Mutating a nanobody against a TonB C-terminal domain-containing protein

The target was a TonB C-terminal domain-containing protein from Phyllobacteriaceae, with this sequence: MKRLLLGLAFLTAAMLPAHAAETDAEFAQRLHQHLMTVRADERVIAVARDASPSNVTVEFRLDPEGKVGKPKIVHSILSQDAQKAILAALGDLPPILLNGYVAEATYQLPLRLEYTEPVPPAAPAQ

The starting binder was this nanobody, numbered sequentially rather than by an antibody scheme: QVQLVESGGGLVQAGDSLRLSCAASGRTDDLKFMAWFRQAPGKEREFVAAIDLELEITYYADSVRGRFTISKDNAKNTVNLRMNSLKSEDTAIYYCAAFRSPRPRYVLKEGDYQYWGQGTQVTVSS

In silico complex, binder last:
């Protein structure tokens, strides 16, 4: 019986090189990807289903731990309930790894909400 | 090589609005960020606002948050700074700056920007 040794994958790709600071362009890419995971939140999916397609602009800062702080929507035609759902999902995001980055700016980021009906699984052959 | 040309500076009254434009020409297809910096007489040049040209994430200094908006317009490689609720403290020469991927760069630091315009004077009288 062969054992699978997965311990080596544990030195995760999440670590940045200790010798080089991440550039702001590289951090912007990670920040964008991090914020975009909010679109997988069921509350945000519900908004997208009801109002697809929609664009919102989110304003936020990062706290010293990398948590999204005091997010607000600065431009949107969505209902107040839809906006609250998006903000709640943003507030529940885990901290982003700062890795020596110091966020001294207020960010604004466009968030496109788009819902595509999932393709149903093929029915079993009868 | 990239050439940056600013326009839109002038003399205005406190409380007025003004729009600056920066047109980039030359080899612009791999520009990553464009930014505005400003320098008041007797002070160090300071960061104002930046935009990631691909992701459209925008960055604002605290001194201009809520009053200034950086955006790219329908003309490719043109970036605007809309300045609302202008104060006498906003009097400065405003410089457009840019840098390109994939080099290491700090968005908030002037020293990393590769290309600079000649600046446009904004004067806000009381």
């Amino acid at each position: 019986m062969k054992r699978l040794l997965l311990g080596l994958a544990f030195l995760t790709a999440a670590m940045l090189p200790a010798h080089a600071a991440e550039t702001d362009a590289e951090f912007a890419q990670r920040l964008h990807q991090h914020l975009m995971t909010v679109r997988a939140d069921e509350r945000v999916i519900a908004v997208a289903r009801d109002a697809s397609p929609s664009n919102v602009t989110v304003e936020f800062r990062l706290d010293p731990e990398g948590k999204v702080g005091k997010p607000k929507i600065v431009h949107s035609i969505l209902s107040q309930d839809a906006q609250k759902a998006i903000l709640a999902a943003l507030g529940d995001l885990p901290p982003i790894l700062l890795n020596g980055y110091v966020a001294e700016a207020t960010y604004q980021l466009p968030l496109r909400l788009e819902y595509t009906e999932p393709v149903p699984p093929a029915a079993p052959a009868q | 090589q990239v050439q940056l040309v600013e326009s839109g500076g002038g003399l205005v009254q406190a409380g007025d609005s003004l729009r600056l434009s920066c047109a980039a020409s030359g080899r612009t297809d791999d520009l990553k960020f464009m930014a505005w910096f400003r320098q008041a007489p007797g002070k160090e040049r300071e960061f104002v606002a930046a935009i990631d040209l691909e992701l459209e994430i925008t960055y604002y200094a605290d001194s201009v948050r809520g009053r200034f908006t950086i955006s790219k317009d329908n003309a490719k490689n043109t970036v605007n700074l809309r300045m609302n609720s202008l104060k006498s403290e906003d009097t400065a020469i405003y410089y457009c700056a840019a840098f390109r991927s994939p080099r290491p760069r700090y968005v908030l630091k002037e020293g990393d920007y590769q290309y600079w315009g000649q600046g446009t004077q904004v004067t806000v009288s009381s």

All structures and binding effects described here are computed predictions, not experimental measurements.

1. We began with K to S at position 32 in the binder's CDR1 and L to K at position 55 in CDR2. Predicted binding was sharply reduced. K32 had rested against target A25, and L55 against A28, Q29 and H32 on a target helix. The mutant could not be placed reliably, so its contacts were unknown. A shorter side chain at one site or a new charge at the other may have been responsible, and we kept the starting design.

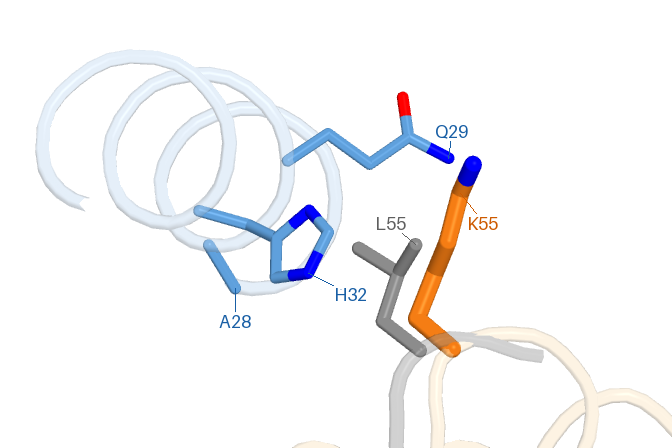
L to K at binder position 55, with the old side chain gray, the new one orange, and target A28, Q29 and H32 blue. Each close-up shows one of several predicted models, with close polar atoms joined by dashes; the text goes by what most predictions agree on, which may be fewer bonds.

2. Next came I to T at position 57 in CDR2 and R to S at position 105 in CDR3. The calculation strongly disfavored the pair. Binder I57 had lain against target A28, H32 and L109, spanning helix and strand, while R105 had formed a backbone hydrogen bond with target D24. Again no trustworthy complex emerged. The smaller, more polar threonine plausibly suited that largely nonpolar patch less well, though the mutations were not tested apart.

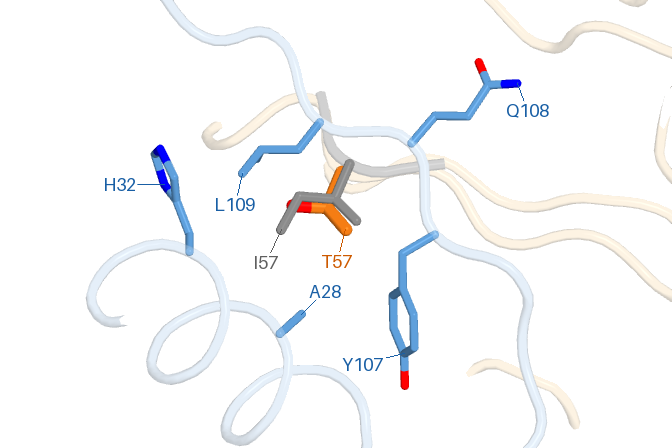
I to T at binder position 57, with target A28, H32, Y107, Q108 and L109.

3. This round combined F to Y at position 33 in CDR1 with L to Y at position 108 in CDR3. Predicted affinity fell steeply. Binder F33 had touched target A25, and binder L108 had touched target A105. Both mutations brought a hydroxyl to an alanine contact, and the second also added bulk, but the mutant's placement was too uncertain to reveal what had happened.

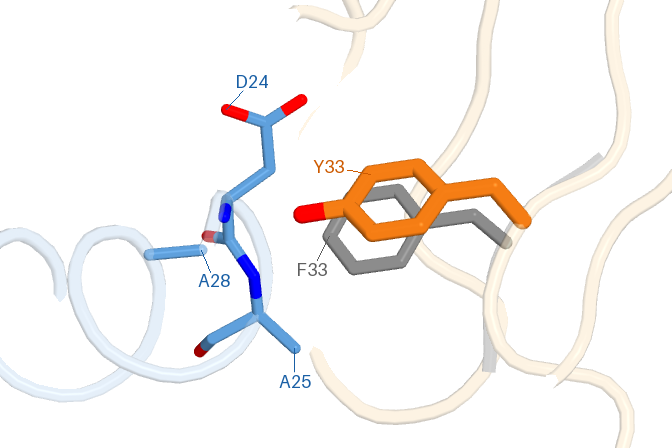
F to Y at binder position 33, with target D24, A25 and A28.

4. Within CDR3, P to D at position 102 was joined by Y to R at position 106. Predicted binding was greatly improved. Binder position 102 had no lasting target contact either way. Y106 had leaned on target D24, and R106 kept that contact while adding a salt bridge. Pairing a positive side chain with this acid was the likeliest explanation, although removing proline could also have altered the loop. This became the best design so far, and both mutations were carried forward.

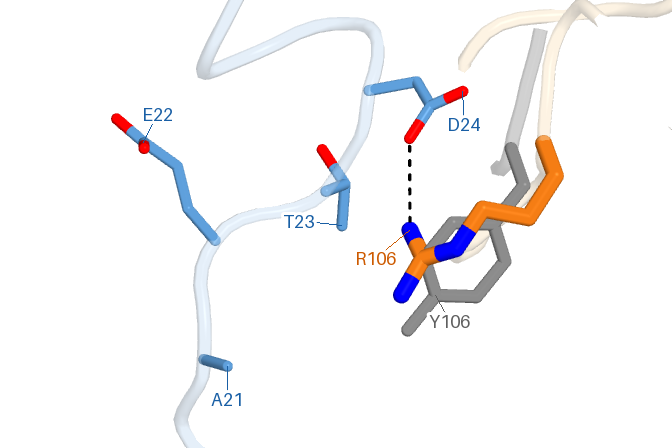
Y to R at binder position 106, with target A21, E22, T23 and D24.

5. Then came E to D at position 56 in CDR2 and R to P at position 103 in CDR3. Predicted affinity increased substantially. In the preceding design, binder E56 had only grazed target Q108 and P110, whereas the shorter D56 settled against P110. Neither residue at binder position 103 held a target contact. Proline may have stiffened CDR3 in a useful shape, but the contacts explained little of so large a gain. Both mutations joined the best design so far.

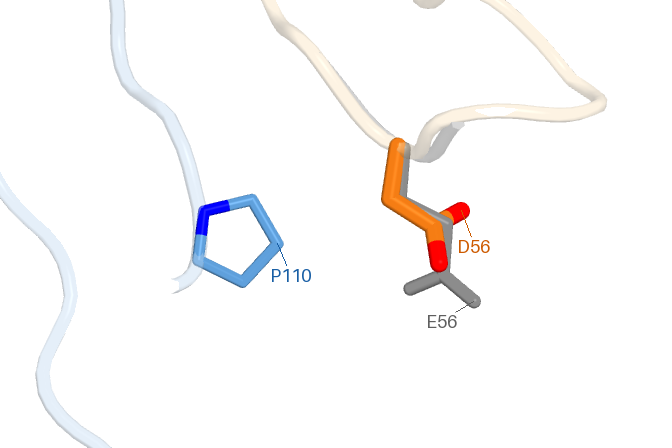
E to D at binder position 56, with target P110.

6. The mutations here were D to I at position 52 in CDR2 and V to I at position 107 in CDR3. The modelled interface deteriorated severely. Binder I52 only brushed target A25 and A28, little more than the aspartate had done. I107 retained the valine's contact and backbone hydrogen bond with target D24. Elsewhere, binder K32, L55 and P104 lost their contacts with target A25, A28 and T23, respectively, suggesting that the new side chains had shifted the fit.

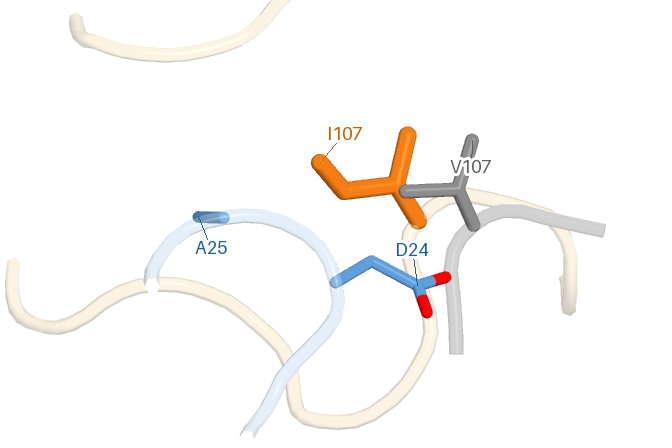
V to I at binder position 107, with target D24 and A25.

7. D to E at position 52 came with R to Y at position 106, restoring the original tyrosine. Predicted affinity was lower. Binder E52 barely reached target A28, like the aspartate before it. Y106 kept the arginine's contacts with target D24 and Y101 and added T23, but could form no salt bridge. Binder E54 gained a hydrogen bond to target Q29, while binder D56, I57 and Y59 each lost a contact. The result was consistent with a benefit from positive charge near D24.

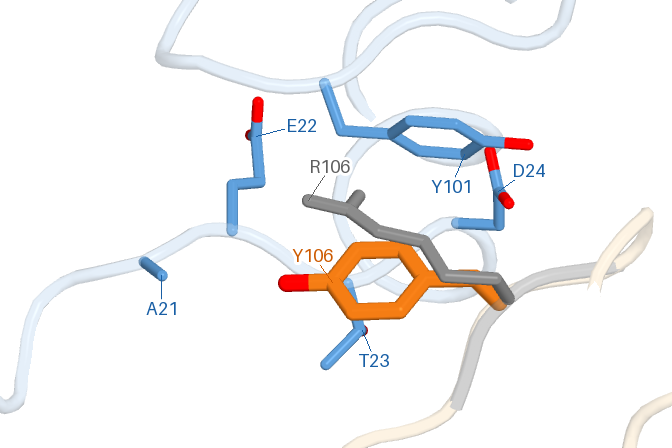
R to Y at binder position 106, with target A21, E22, T23, D24 and Y101.

8. We then had D to W at position 56 and L to V at position 108. This combination was heavily disfavored by the calculation. Binder W56 met target P110 as the aspartate had, gaining no new partner despite its size. L108 had covered target A103, E104 and A105, but valine left that stretch and only skimmed D24. Binder R106 also lost its close packing with D24. Valine was probably too short to do the leucine's job.

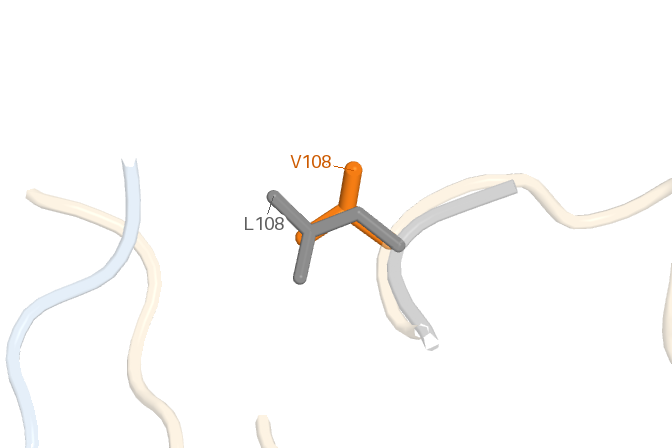
L to V at binder position 108, with the old binder laid onto the new pose and no target residue near enough to draw.

9. F to Y at position 33 and D to E at position 52 now appeared together. Predicted binding was reduced. Binder F33 had contacted target D24 and A25, whereas tyrosine kept only A25. E52 remained at the fringe of target A28, and binder L55 slipped off that alanine. Neither the added hydroxyl nor the longer acid found a new partner, and their separate costs could not be determined.

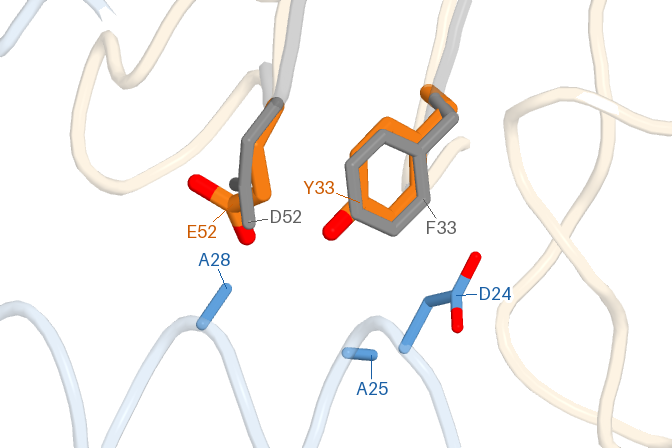
F to Y at binder position 33 and D to E at position 52, with target D24, A25 and A28.

10. E to T at position 54 in CDR2 was paired with R to H at position 105. Predicted binding was essentially unchanged. Binder E54 had made only glancing contact with target Q29, and threonine made no steady contact. R105 had by now only grazed target D24, while histidine formed a backbone-to-backbone hydrogen bond with it, which needs no particular side chain. Both positions seemed tolerant here, unless the effects cancelled. Neither mutation was kept.

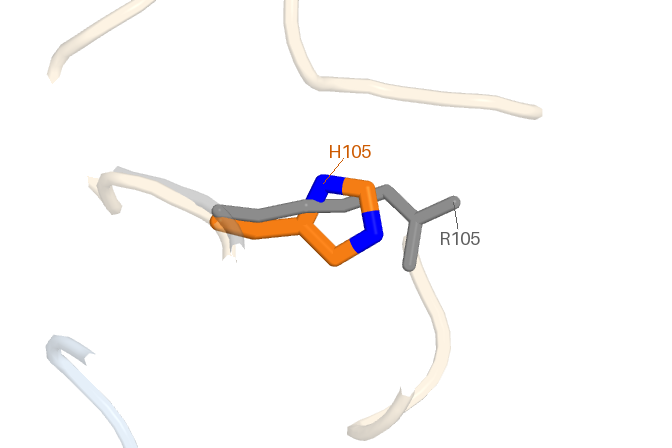
R to H at binder position 105, with no target residue near enough to draw.

11. The next pair was L to I at position 55 and L to Q at position 108. Predicted affinity decreased drastically. The binder's leucines had engaged separate patches, L55 at target A28, Q29 and H32, and L108 at target A103 to A105. No dependable arrangement was found for the mutant. Isoleucine branches closer to the backbone and glutamine is polar, so shape, polarity or both may have mattered.

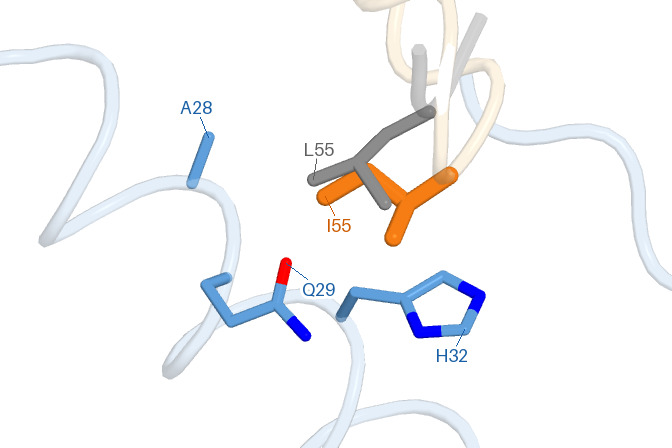
L to I at binder position 55, with target A28, Q29 and H32.

12. E to A at position 54 accompanied L to G at position 108. The modelled interface deteriorated badly. Neither new residue held a target contact, and binder K32 lost target A25. The glutamate had offered only a light touch on target Q29, whereas the leucine had covered target A103 to A105. Since threonine at position 54 had appeared harmless, removing the leucine side chain was the more probable cause.

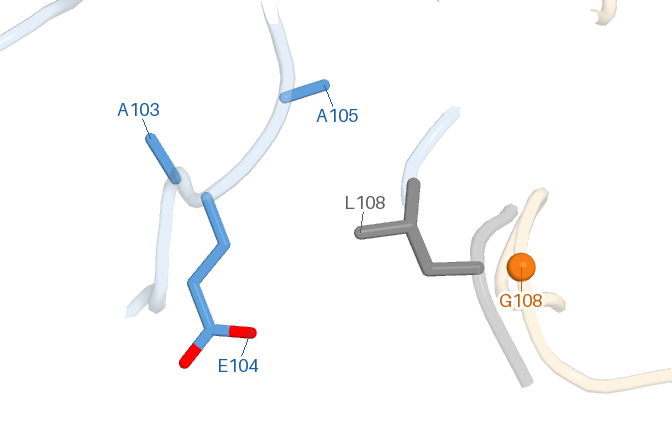
L to G at binder position 108, with target A103, E104 and A105.

13. This round brought L to Y at position 55 and R to Y at position 106. Predicted affinity was much lower. Binder Y55 kept target Q29 and H32 but lost A28. Y106 stayed against target D24 and Y101 without the salt bridge. The drop exceeded that of round 7, which shared the position 106 mutation, hinting that an aromatic ring fitted the helix less well than leucine.

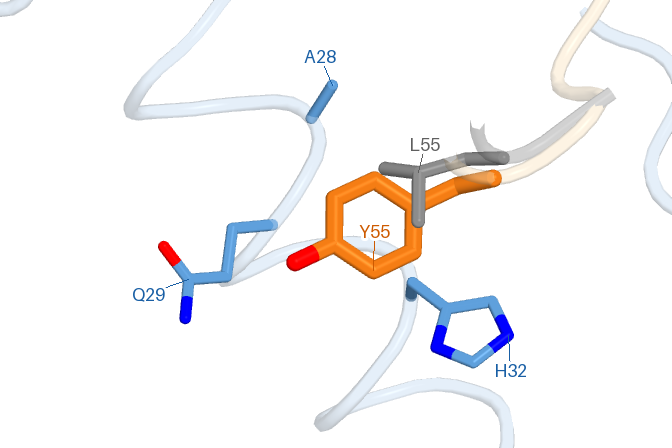
L to Y at binder position 55, with target A28, Q29 and H32.

14. Within CDR2, D to S at position 52 was combined with E to L at position 54. The calculation disfavored this design. Binder S52 gave up the aspartate's faint contact with target A28, and L54 touched target Q29 as lightly as glutamate had. Farther away, binder R106 lost its salt bridge with target D24 and its contact with target Y101. That indirect loss may have explained the decline, though its cause was unclear.

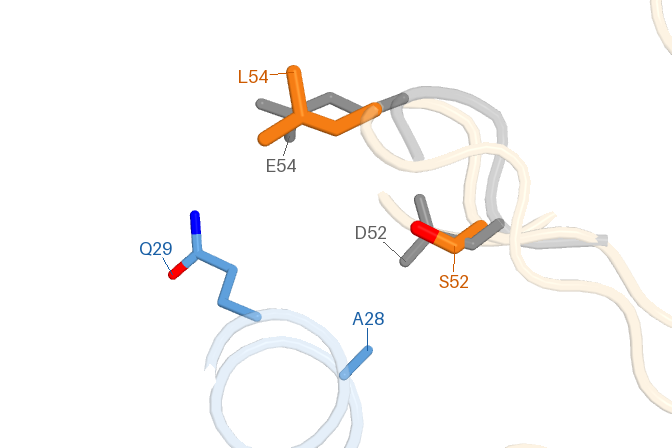
E to L at binder position 54 and D to S at position 52, with target A28 and Q29.

15. D to Y at position 52 came with V to G at position 107. Predicted binding was improved. Where aspartate had hardly reached target A28, binder Y52 lay across A25, A28 and Q29 and hydrogen-bonded to Q29. G107 lost the valine's packing against target D24 but kept the backbone hydrogen bond. Binder E54 gained a hydrogen bond to target Q29, Y59 reached target A103, and R105 formed a salt bridge with target E22. Meanwhile, binder L55, D56 and I57 lost target A28, P110 and H32, respectively. Tyrosine probably filled space that isoleucine, glutamate and serine had not, and glycine may have let CDR3 resettle. Both mutations were kept.

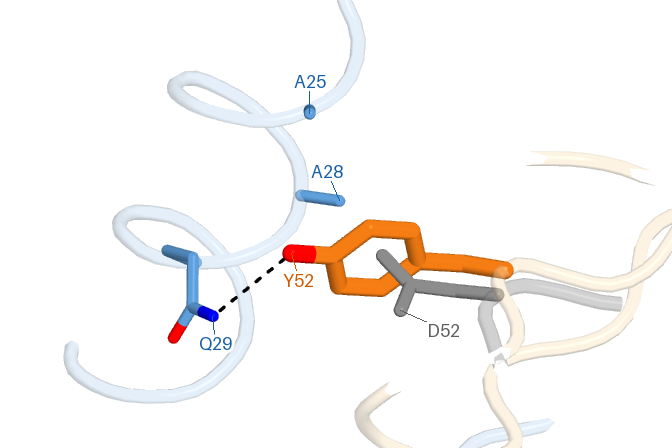
D to Y at binder position 52, with target A25, A28 and Q29.

The round 15 design was the best overall, with a confidently modelled interface and predicted binding far above that of the start. It carried Y52, D56, D102, P103, R106 and G107, in this sequence: QVQLVESGGGLVQAGDSLRLSCAASGRTDDLKFMAWFRQAPGKEREFVAAIYLELDITYYADSVRGRFTISKDNAKNTVNLRMNSLKSEDTAIYYCAAFRSDPPRRGLKEGDYQYWGQGTQVTVSS

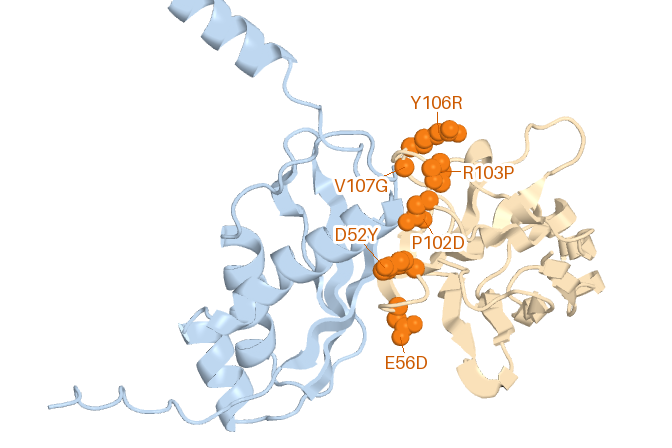
The final complex, with the target pale blue, the binder pale orange, and side chains that differ from the start as orange spheres.

So what did this target want? Along its helix, the predictions favored a large ring able to hydrogen-bond at binder position 52, with F33, L55 and I57 retained for nonpolar contact. They also favored leucine at binder position 108, near target A103. Binder T58 and Y60 made backbone hydrogen bonds with the target strand at Q108 and T106, and framework D62 and R65 formed salt bridges with target R61 and E59, though none of these was varied.

Near the acidic target residues E22 and D24, the predictions favored arginines in CDR3 and accepted glycine at binder position 107. In the final model, R105 held the salt bridge, to E22, while R106 and G107 bound D24 through backbone hydrogen bonds.

The predictions argued against replacing binder L55 or L108, even conservatively, against tyrosine at position 33 or 106, and against isoleucine, glutamate or serine at position 52. Because mutations always came in pairs, each of these preferences remained an inference.